The binder covers a helix of the target and the strands and loops next to it. The helix offers small and hydrophobic side chains with charged ones among them, while the strands mix hydrophobic and polar groups. The target is a SnoaL-like domain-containing protein from Mycobacterium, and the binder is a 115-residue nanobody (VHH). All structures and outcomes here are computed, and none has been confirmed by experiment.

Target sequence: MNHLRVTDVLYELVFSCERTIEELVDAYFADDYEHRINGTVQTRGEFAAMARAARSNIVEGTATTLDEFWVGDCYAERHVLEVTRRDGSTGRTEVYIIGQYAADGRFARLNEAGVEVPSS

Starting nanobody: QVQLQESGGGLVQAGGSLRLSCAASGSTLSKYITTWYRQAPGKQREWVATMDYDGTVDYASSVEGRFTLSRDNAKNTVYLQMNSLKPEDTAVYYCNLYDNYINYWGQGTQVTVSS

Predicted starting complex, target first:
Amino acid sequence: MNHLRVTDVLYELVFSCERTIEELVDAYFADDYEHRINGTVQTRGEFAAMARAARSNIVEGTATTLDEFWVGDCYAERHVLEVTRRDGSTGRTEVYIIGQYAADGRFARLNEAGVEVPSS
Amino acid sequence: QVQLQESGGGLVQAGGSLRLSCAASGSTLSKYITTWYRQAPGKQREWVATMDYDGTVDYASSVEGRFTLSRDNAKNTVYLQMNSLKPEDTAVYYCNLYDNYINYWGQGTQVTVSS
Repeated sequence: MNHLRVTDVLYELVFSCERTIEELVDAYFADDYEHRINGTVQTRGEFAAMARAARSNIVEGTATTLDEFWVGDCYAERHVLEVTRRDGSTGRTEVYIIGQYAADGRFARLNEAGVEVPSS
Repeated sequence: QVQLQESGGGLVQAGGSLRLSCAASGSTLSKYITTWYRQAPGKQREWVATMDYDGTVDYASSVEGRFTLSRDNAKNTVYLQMNSLKPEDTAVYYCNLYDNYINYWGQGTQVTVSS
């Protein structure tokens, strides 16, 4: 069974820009989706707003998967996100996610933590 | 180093209006995503509205059409204009700045809407 991967969805949300944030959120995130980032809980609507903000601020970037695990409907992954922002600055963030799929295969929740790491 | 001060809360009758302010010091607001949250006693914090880096605003469905979020860069301040207030809007309102996994929070300002 092919599972949604955070890095693939992230590419569509932020880098490819071929579908609207609303279309992507509807396609990949459950109706009651809850996002948690460094201990702060976001509703589905807030998550969509934050994804839109990220898309508008990032000119280019990559997300490189380092680890992925699946146990039942639970999902865990680690990736490095590298971005160039609209103002020309760059960032490199190591991101850790533990989450759960809904019965229909969309994300039900993702719990995300990130830390800025030195540029290589 | 970044500090936020909310103001403008108070007691208002249902149907009335208030304008909340969130003044920032220690950094420029446009470097951050700005969010207003609210929390009523005994309830979880609720998202109200978010302004992105270029000033585009998203609203929670419960407030859309009644609340307007704006920014004055010269004063380094965001405003939440709240119209057609309802008793269910009663809460402490918090301003939040976010960038790159870091949040800054204000102390909150009380809004009370009486019937």

Residues are numbered sequentially along each chain, without an antibody numbering scheme. The nanobody's CDR1, CDR2 and framework residues Y37 and W47 face the target helix, between G45 and N57, and CDR3 reaches across to the strands. Each mutant is built on and compared with the current lead, which is initially the starting nanobody.

## Mutant 1: Y98F

Y98F removes the hydroxyl from a CDR3 tyrosine that rests against target M50. The prediction is that it probably makes no real difference to affinity, and Y98 stays. The phenylalanine keeps M50 and also meets target I37, while binder D54 gains a salt bridge with target R86. These additions bring no evident benefit, and the hydroxyl appears dispensable.

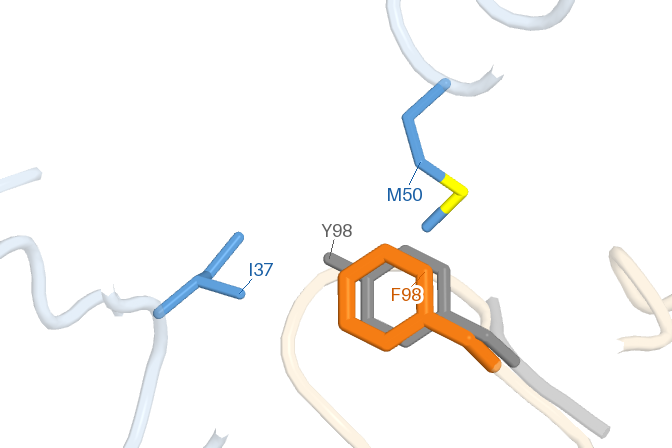
Y98F beside target I37 and M50, with the old side chain in gray, the new one in orange and target residues in blue. The close-ups each come from a single predicted structure, whose polar contacts are dashed; the discussion ignores those that don't recur across predictions.

## Mutant 2: Y53S

In CDR2, Y53 lies against target A53 and N57, and Y53S trades its ring for a small polar side chain. Predicted binding is on par with that of the current lead, which is retained. The serine hydrogen bonds to N57. Elsewhere, binder D52 gains a hydrogen bond to target S56, and binder W47 reaches target A49. The new interactions may make up for the lost ring.

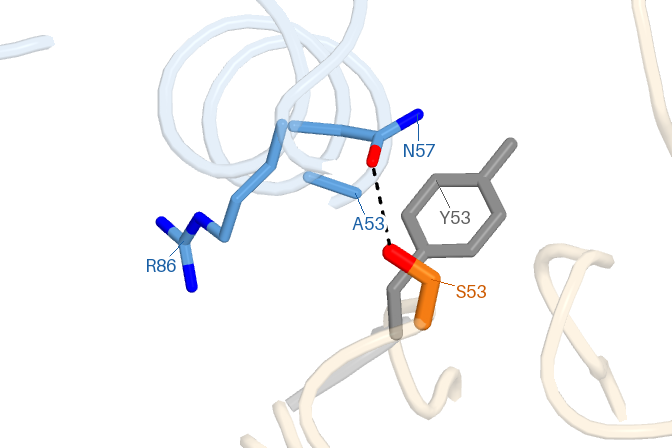
Y53S with target A53, N57 and R86.

## Mutant 3: Y98R

Y98R puts a long, positively charged side chain in place of the ring that contacts target M50. By the model's reckoning, this mutant binds as well as the current lead, and it is not carried forward. The arginine only brushes target I37, T40, Q42 and M50, and binder W47 again picks up target A49. Since both phenylalanine and arginine are tolerated, close aromatic packing at 98 seems unnecessary.

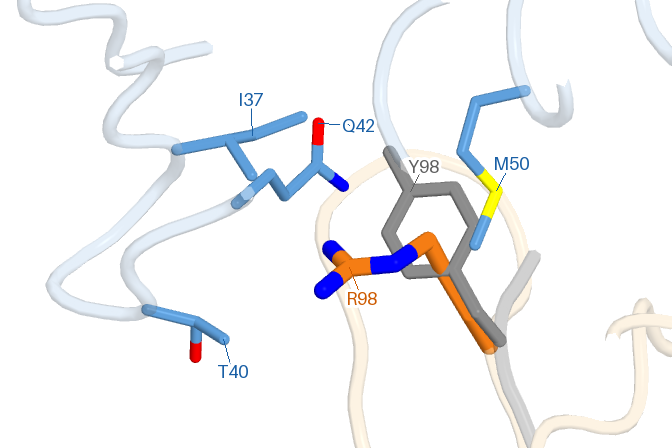
Y98R with target I37, T40, Q42 and M50.

## Mutant 4: D58G

D58, in CDR2, touches target A49 and forms a salt bridge with target R52. D58G removes that side chain altogether. Placed in the current lead, it shifts predicted binding unfavorably and is dropped. The mutant cannot be positioned reliably on the target, so its contacts are unknown. Glycine gives up both charge and packing and makes the backbone more flexible, any of which could contribute.

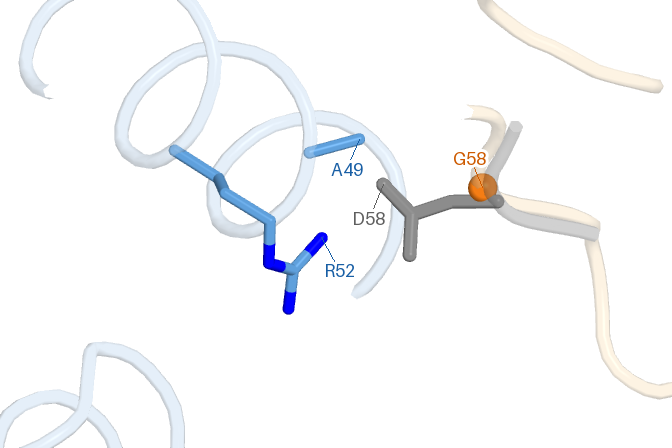
D58G with target A49 and R52.

## Mutant 5: Y101A

Y101A cuts a prominent CDR3 side chain back to a methyl group. The tyrosine lies against target I37, N38, T93, E112, A113 and G114, and it hydrogen bonds to E112 and, through a backbone interaction, to N38. The mutant is predicted to be about as potent a binder as the current lead, and Y101 stays.

Alanine keeps only the backbone hydrogen bond to N38, and the whole nanobody shifts. Binder Y98 now meets target I37, binder I102 meets G114, and binder N100 gains a backbone hydrogen bond to T93. On the helix, binder I33 loses M50 and binder Y37 loses E46. The even result may reflect compensation in the new pose, so it does not show that the ring is idle in the original one.

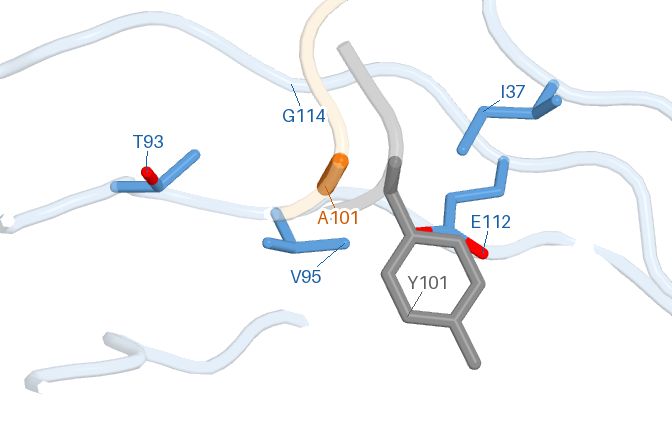
Y101A, with the old binder laid onto the new pose, near target I37, T93, V95, E112 and G114.

## Mutant 6: Y101F

Y101F keeps the ring that lies between target I37, T93 and G114 but removes the hydroxyl, the likely partner of target E112. With it installed, the nanobody is predicted to be a far inferior binder, and the mutation is set aside. No dependable binding pose emerges. The missing hydrogen bond is a tempting explanation, but alanine lacks it too and is tolerated, so the cause is unclear.

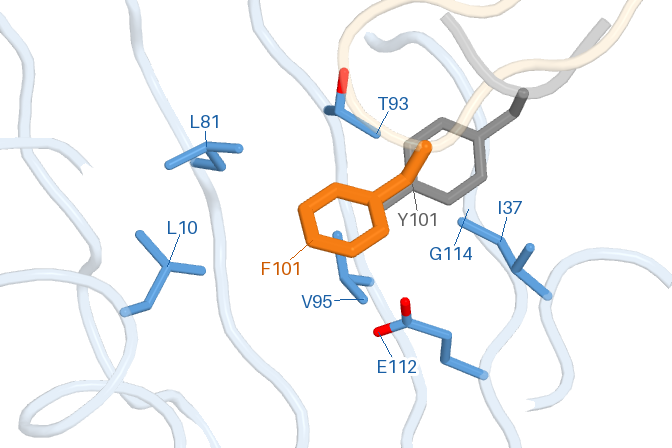
Y101F among target L10, I37, L81, T93, V95, E112 and G114.

## Mutant 7: D58I

D58I replaces the aspartate that touches target A49 and pairs with target R52 with a branched hydrophobic residue. The computed verdict is probably no real change in affinity, and D58 stays. Isoleucine keeps the A49 contact without the salt bridge. Set beside the glycine result, this suggests that a side chain against the helix can be enough in this background, even without a charge.

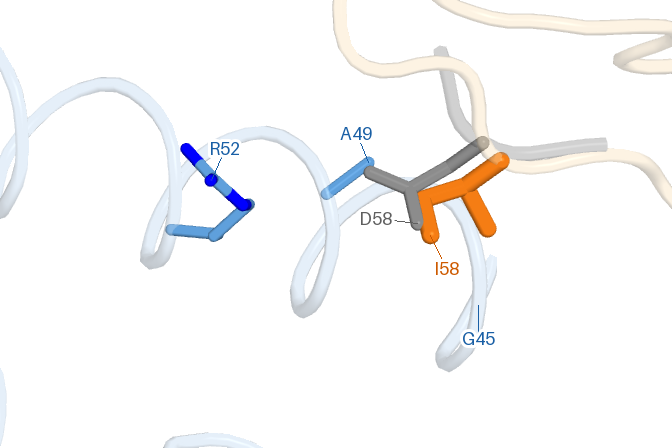
D58I with target G45, A49 and R52.

## Mutant 8: D99E

D99, in CDR3, has no consistent contact with the target. D99E keeps its charge and lengthens it by one methylene. Predicted binding is better than that of the current lead, and this mutant takes its place. The glutamate forms a salt bridge with R85 on a target strand. The extra length probably lets the carboxylate reach a partner that aspartate cannot hold steadily.

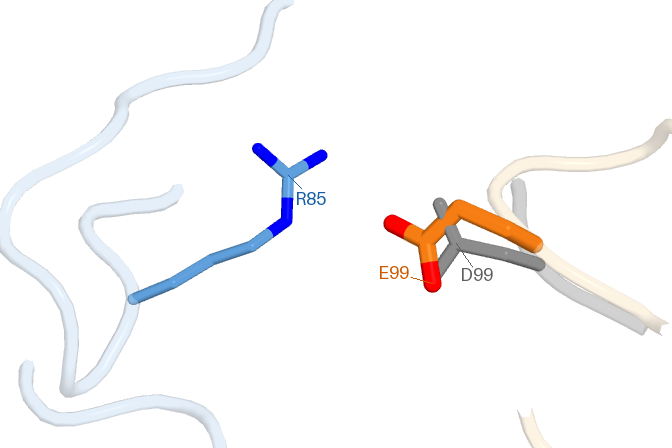
D99E with target R85.

## Mutant 9: T35S

T35S removes a methyl group from a CDR1 threonine that only grazes target E46. The model rates the mutant a weaker binder than the current lead, so T35 stays. Serine makes no consistent contact with the target, but losing so light a touch hardly explains the result. The branched threonine may help support neighboring binder side chains.

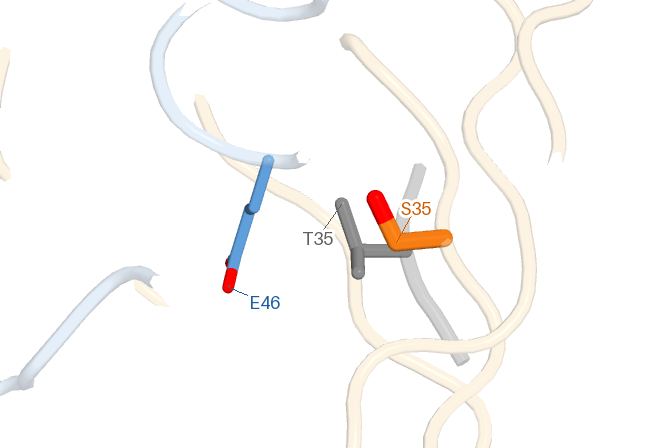
T35S with target E46.

## Mutant 10: D52A

Binder D52, in CDR2, sits against target A53, and D52A removes its carboxylate. This shifts predicted binding favorably, and the current lead becomes D52A/D99E. Alanine keeps the same contact and adds no new one. A plausible reason for the gain is that holding a charged group against a methyl side chain costs hydration, whereas alanine fits there without that penalty.

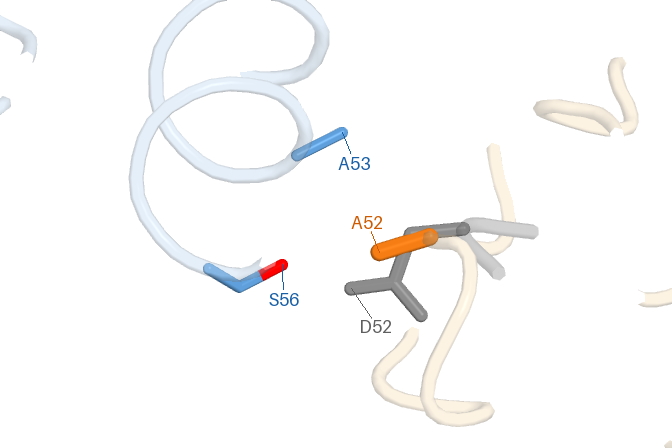
D52A with target A53 and S56.

## Mutant 11: A52R

A52R replaces the new alanine, which touches target A53, with a large cationic residue. The mutant is predicted to be far less potent at binding than the current lead, and A52 stays. The arginine contacts A53 and the target's own R52, bringing like charges close together. Repulsion and crowding are the likely costs. Of the residues tried here, the small neutral one suits the helix best.

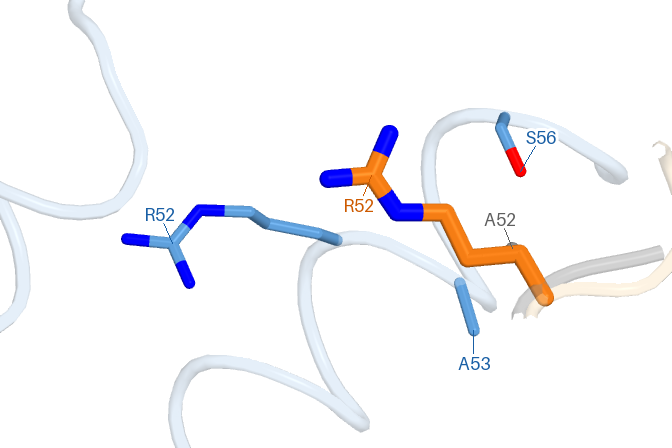
Binder mutation A52R with target R52, A53 and S56.

## Mutant 12: N103R

N103, late in CDR3, makes no lasting contact with the target, and N103R gives it more length and a positive charge. With the arginine installed, the nanobody is expected to be a superior binder, and the current lead becomes D52A/D99E/N103R. The new side chain rests against T40 on a target strand. No salt bridge appears, so the gain may come from its reach, which extends the covered surface.

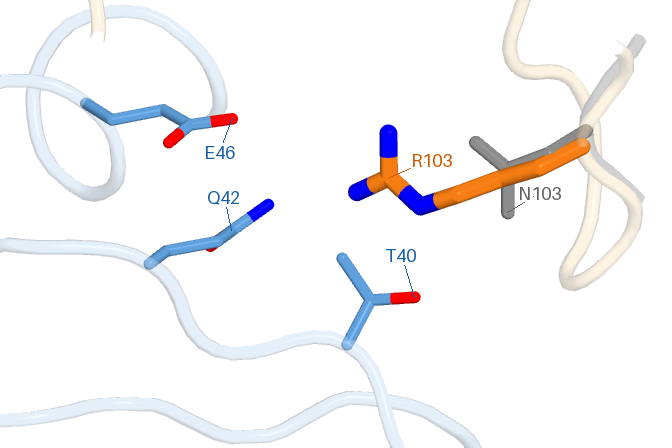
N103R with target T40, Q42 and E46.

## Mutant 13: T35R

T35R introduces arginine where the CDR1 threonine lightly touches target E46. The prediction is a large loss in affinity, and the mutation is dropped. Arginine skims target Q42, E46 and M50 without forming a salt bridge to the glutamate. It may be too bulky for this site, so a nearby opposite charge does not help. Threonine fares better than both the smaller and the larger replacement.

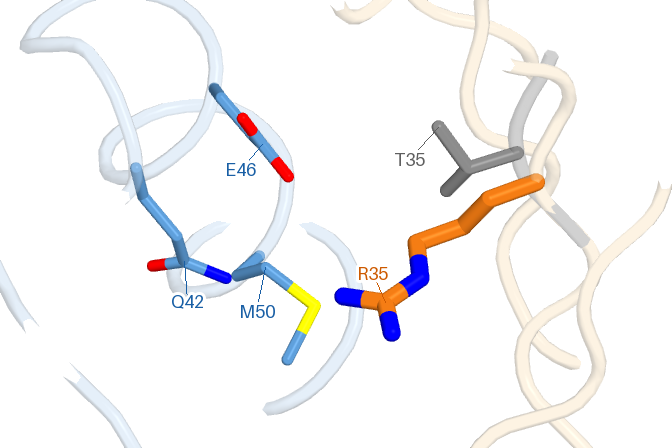
T35R with target Q42, E46 and M50.

## Mutant 14: Y101F

Y101F is now made in D52A/D99E/N103R, where the tyrosine still lies against the target strands and hydrogen bonds to E112 and N38. Predicted binding is level with that of the current lead, which keeps Y101. Phenylalanine preserves the ring's packing and the backbone hydrogen bond to N38, and it adds target V95. The bond to E112 is lost, as is the one from binder N100 to target E116.

The hydroxyl is therefore not essential in this background. The mutations accumulated since mutant 6 may steady the pose enough to absorb its loss, although none can be singled out.

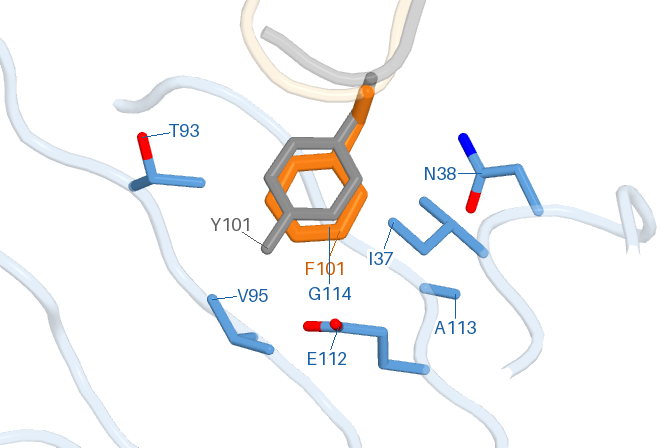
Y101F with target I37, N38, T93, V95, E112, A113 and G114.

## Mutant 15: D58I

D58I is also made in D52A/D99E/N103R, replacing the aspartate that contacts target A49 and pairs with target R52. By the model's reckoning, the mutant is a weaker binder than the current lead, and D58 stays. Isoleucine touches both A49 and R52 but cannot form the salt bridge. The charge pair may matter more in this background, though the contacts do not show why the same loss is tolerated in the starting nanobody.

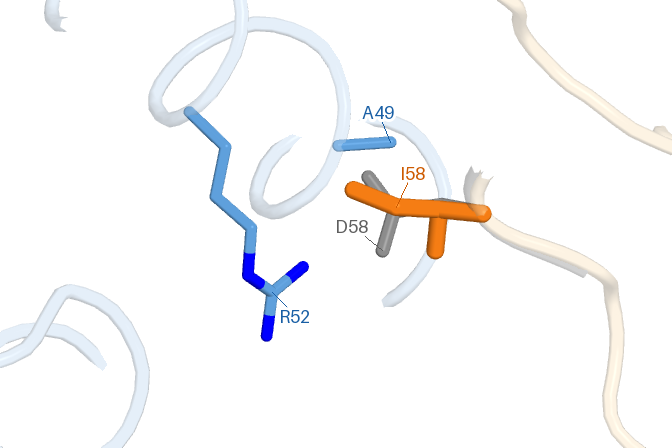
D58I against target A49 and R52.

## Mutant 16: Y101N

Y101N puts a short polar amide in place of the ring that spans target I37, N38, T93 and E112 through G114. It shifts predicted binding sharply for the worse and is not kept. Asparagine makes only glancing contact with I37, N38 and T93. Its neighbor, binder N100, loses its hydrogen bonds to T93 and E116 and bonds to target R85 instead.

The amide probably fills this partly hydrophobic site poorly and unsettles the loop. Size alone cannot be the explanation, since alanine is tolerated, albeit in the starting nanobody and with a shifted pose.

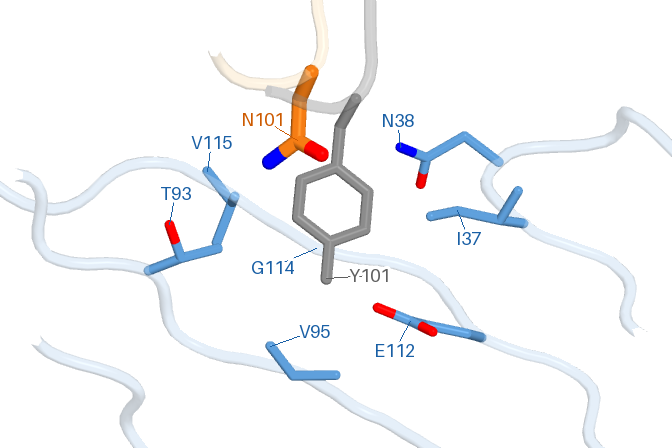
Y101N with target I37, N38, T93, V95, E112, G114 and V115.

## Mutant 17: D58E

D58E lengthens the acidic side chain that touches target A49 and pairs with target R52. The mutant is predicted to be as potent a binder as the current lead, which is unchanged. Glutamate keeps both interactions and also lies along R52. Binder Y101 gains target V95, while binder N100 loses its hydrogen bond to E116. Because aspartate already reaches the arginine, extra length seems to offer little.

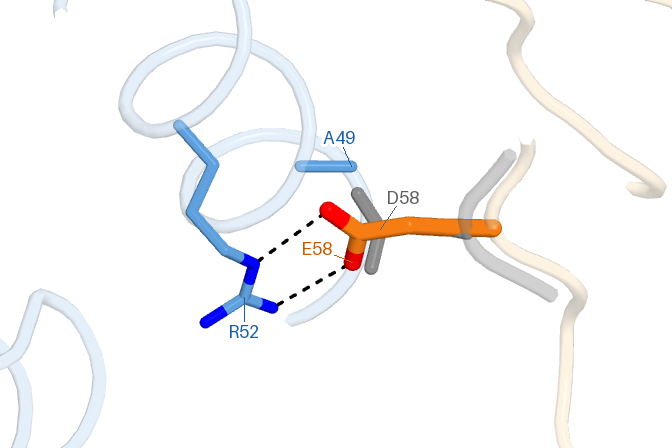
D58E with target A49 and R52.

## Mutant 18: I33V

I33, in CDR1, contacts target M50 and A53, and I33V shortens it by one carbon. With valine installed, the nanobody is predicted to be an equivalent binder, and I33 stays. Valine keeps M50 but no longer reaches A53, which suggests that the latter contact contributes little.

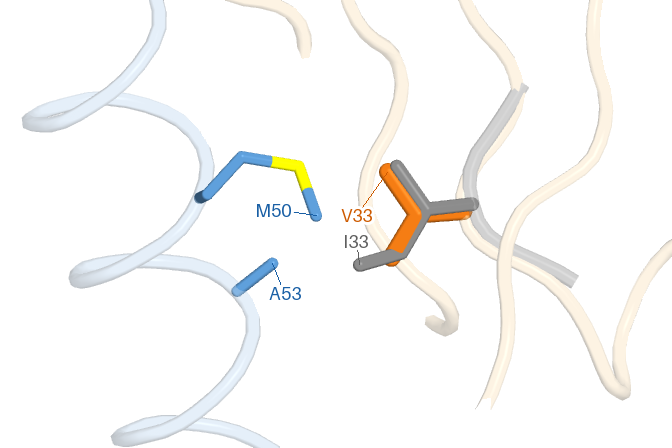
I33V with target M50 and A53.

## The final design

The best design overall is D52A/D99E/N103R. It is predicted to bind far better than the starting nanobody, and its interface is modelled with confidence.

Final sequence: QVQLQESGGGLVQAGGSLRLSCAASGSTLSKYITTWYRQAPGKQREWVATMAYDGTVDYASSVEGRFTLSRDNAKNTVYLQMNSLKPEDTAVYYCNLYENYIRYWGQGTQVTVSS

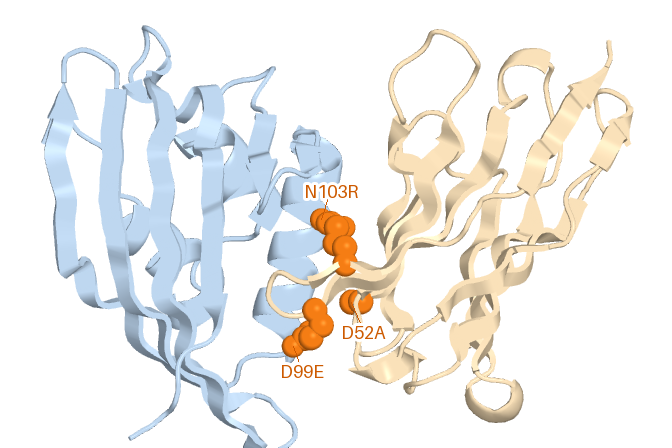
The final complex, with the target in pale blue, the binder in pale orange and the side chains that differ from the start as orange spheres.

## What the target wants

Along the helix, the predictions favor a small neutral residue at binder position 52, facing target A53, and an acidic one at 58, facing target R52. Aspartate and glutamate both serve at 58, while isoleucine is tolerated only in the starting background. Threonine is preferred at 35, and isoleucine or valine suits 33, against target M50. Binder Y37, W47 and T50 cover the helix from G45 to A49, but their importance is untested.

On the strands, the predictions favor an aromatic ring at binder position 101, with tyrosine the more dependable choice. Beside it, binder N100 hydrogen bonds to target T93 and E116. Longer side chains help at 99 and 103. Arginine at 103 reaches target T40, and glutamate at 99 can reach target R85, although that salt bridge is not among the final model's steady contacts. Binder positions 53 and 98 accept quite different side chains with no predicted gain.

The predictions argue against arginine at binder positions 35 and 52 and asparagine at 101, and less strongly against serine at 35 and glycine at 58. They also caution against assuming that a result carries over between backgrounds, since Y101F and D58I each fare differently as the lead changes.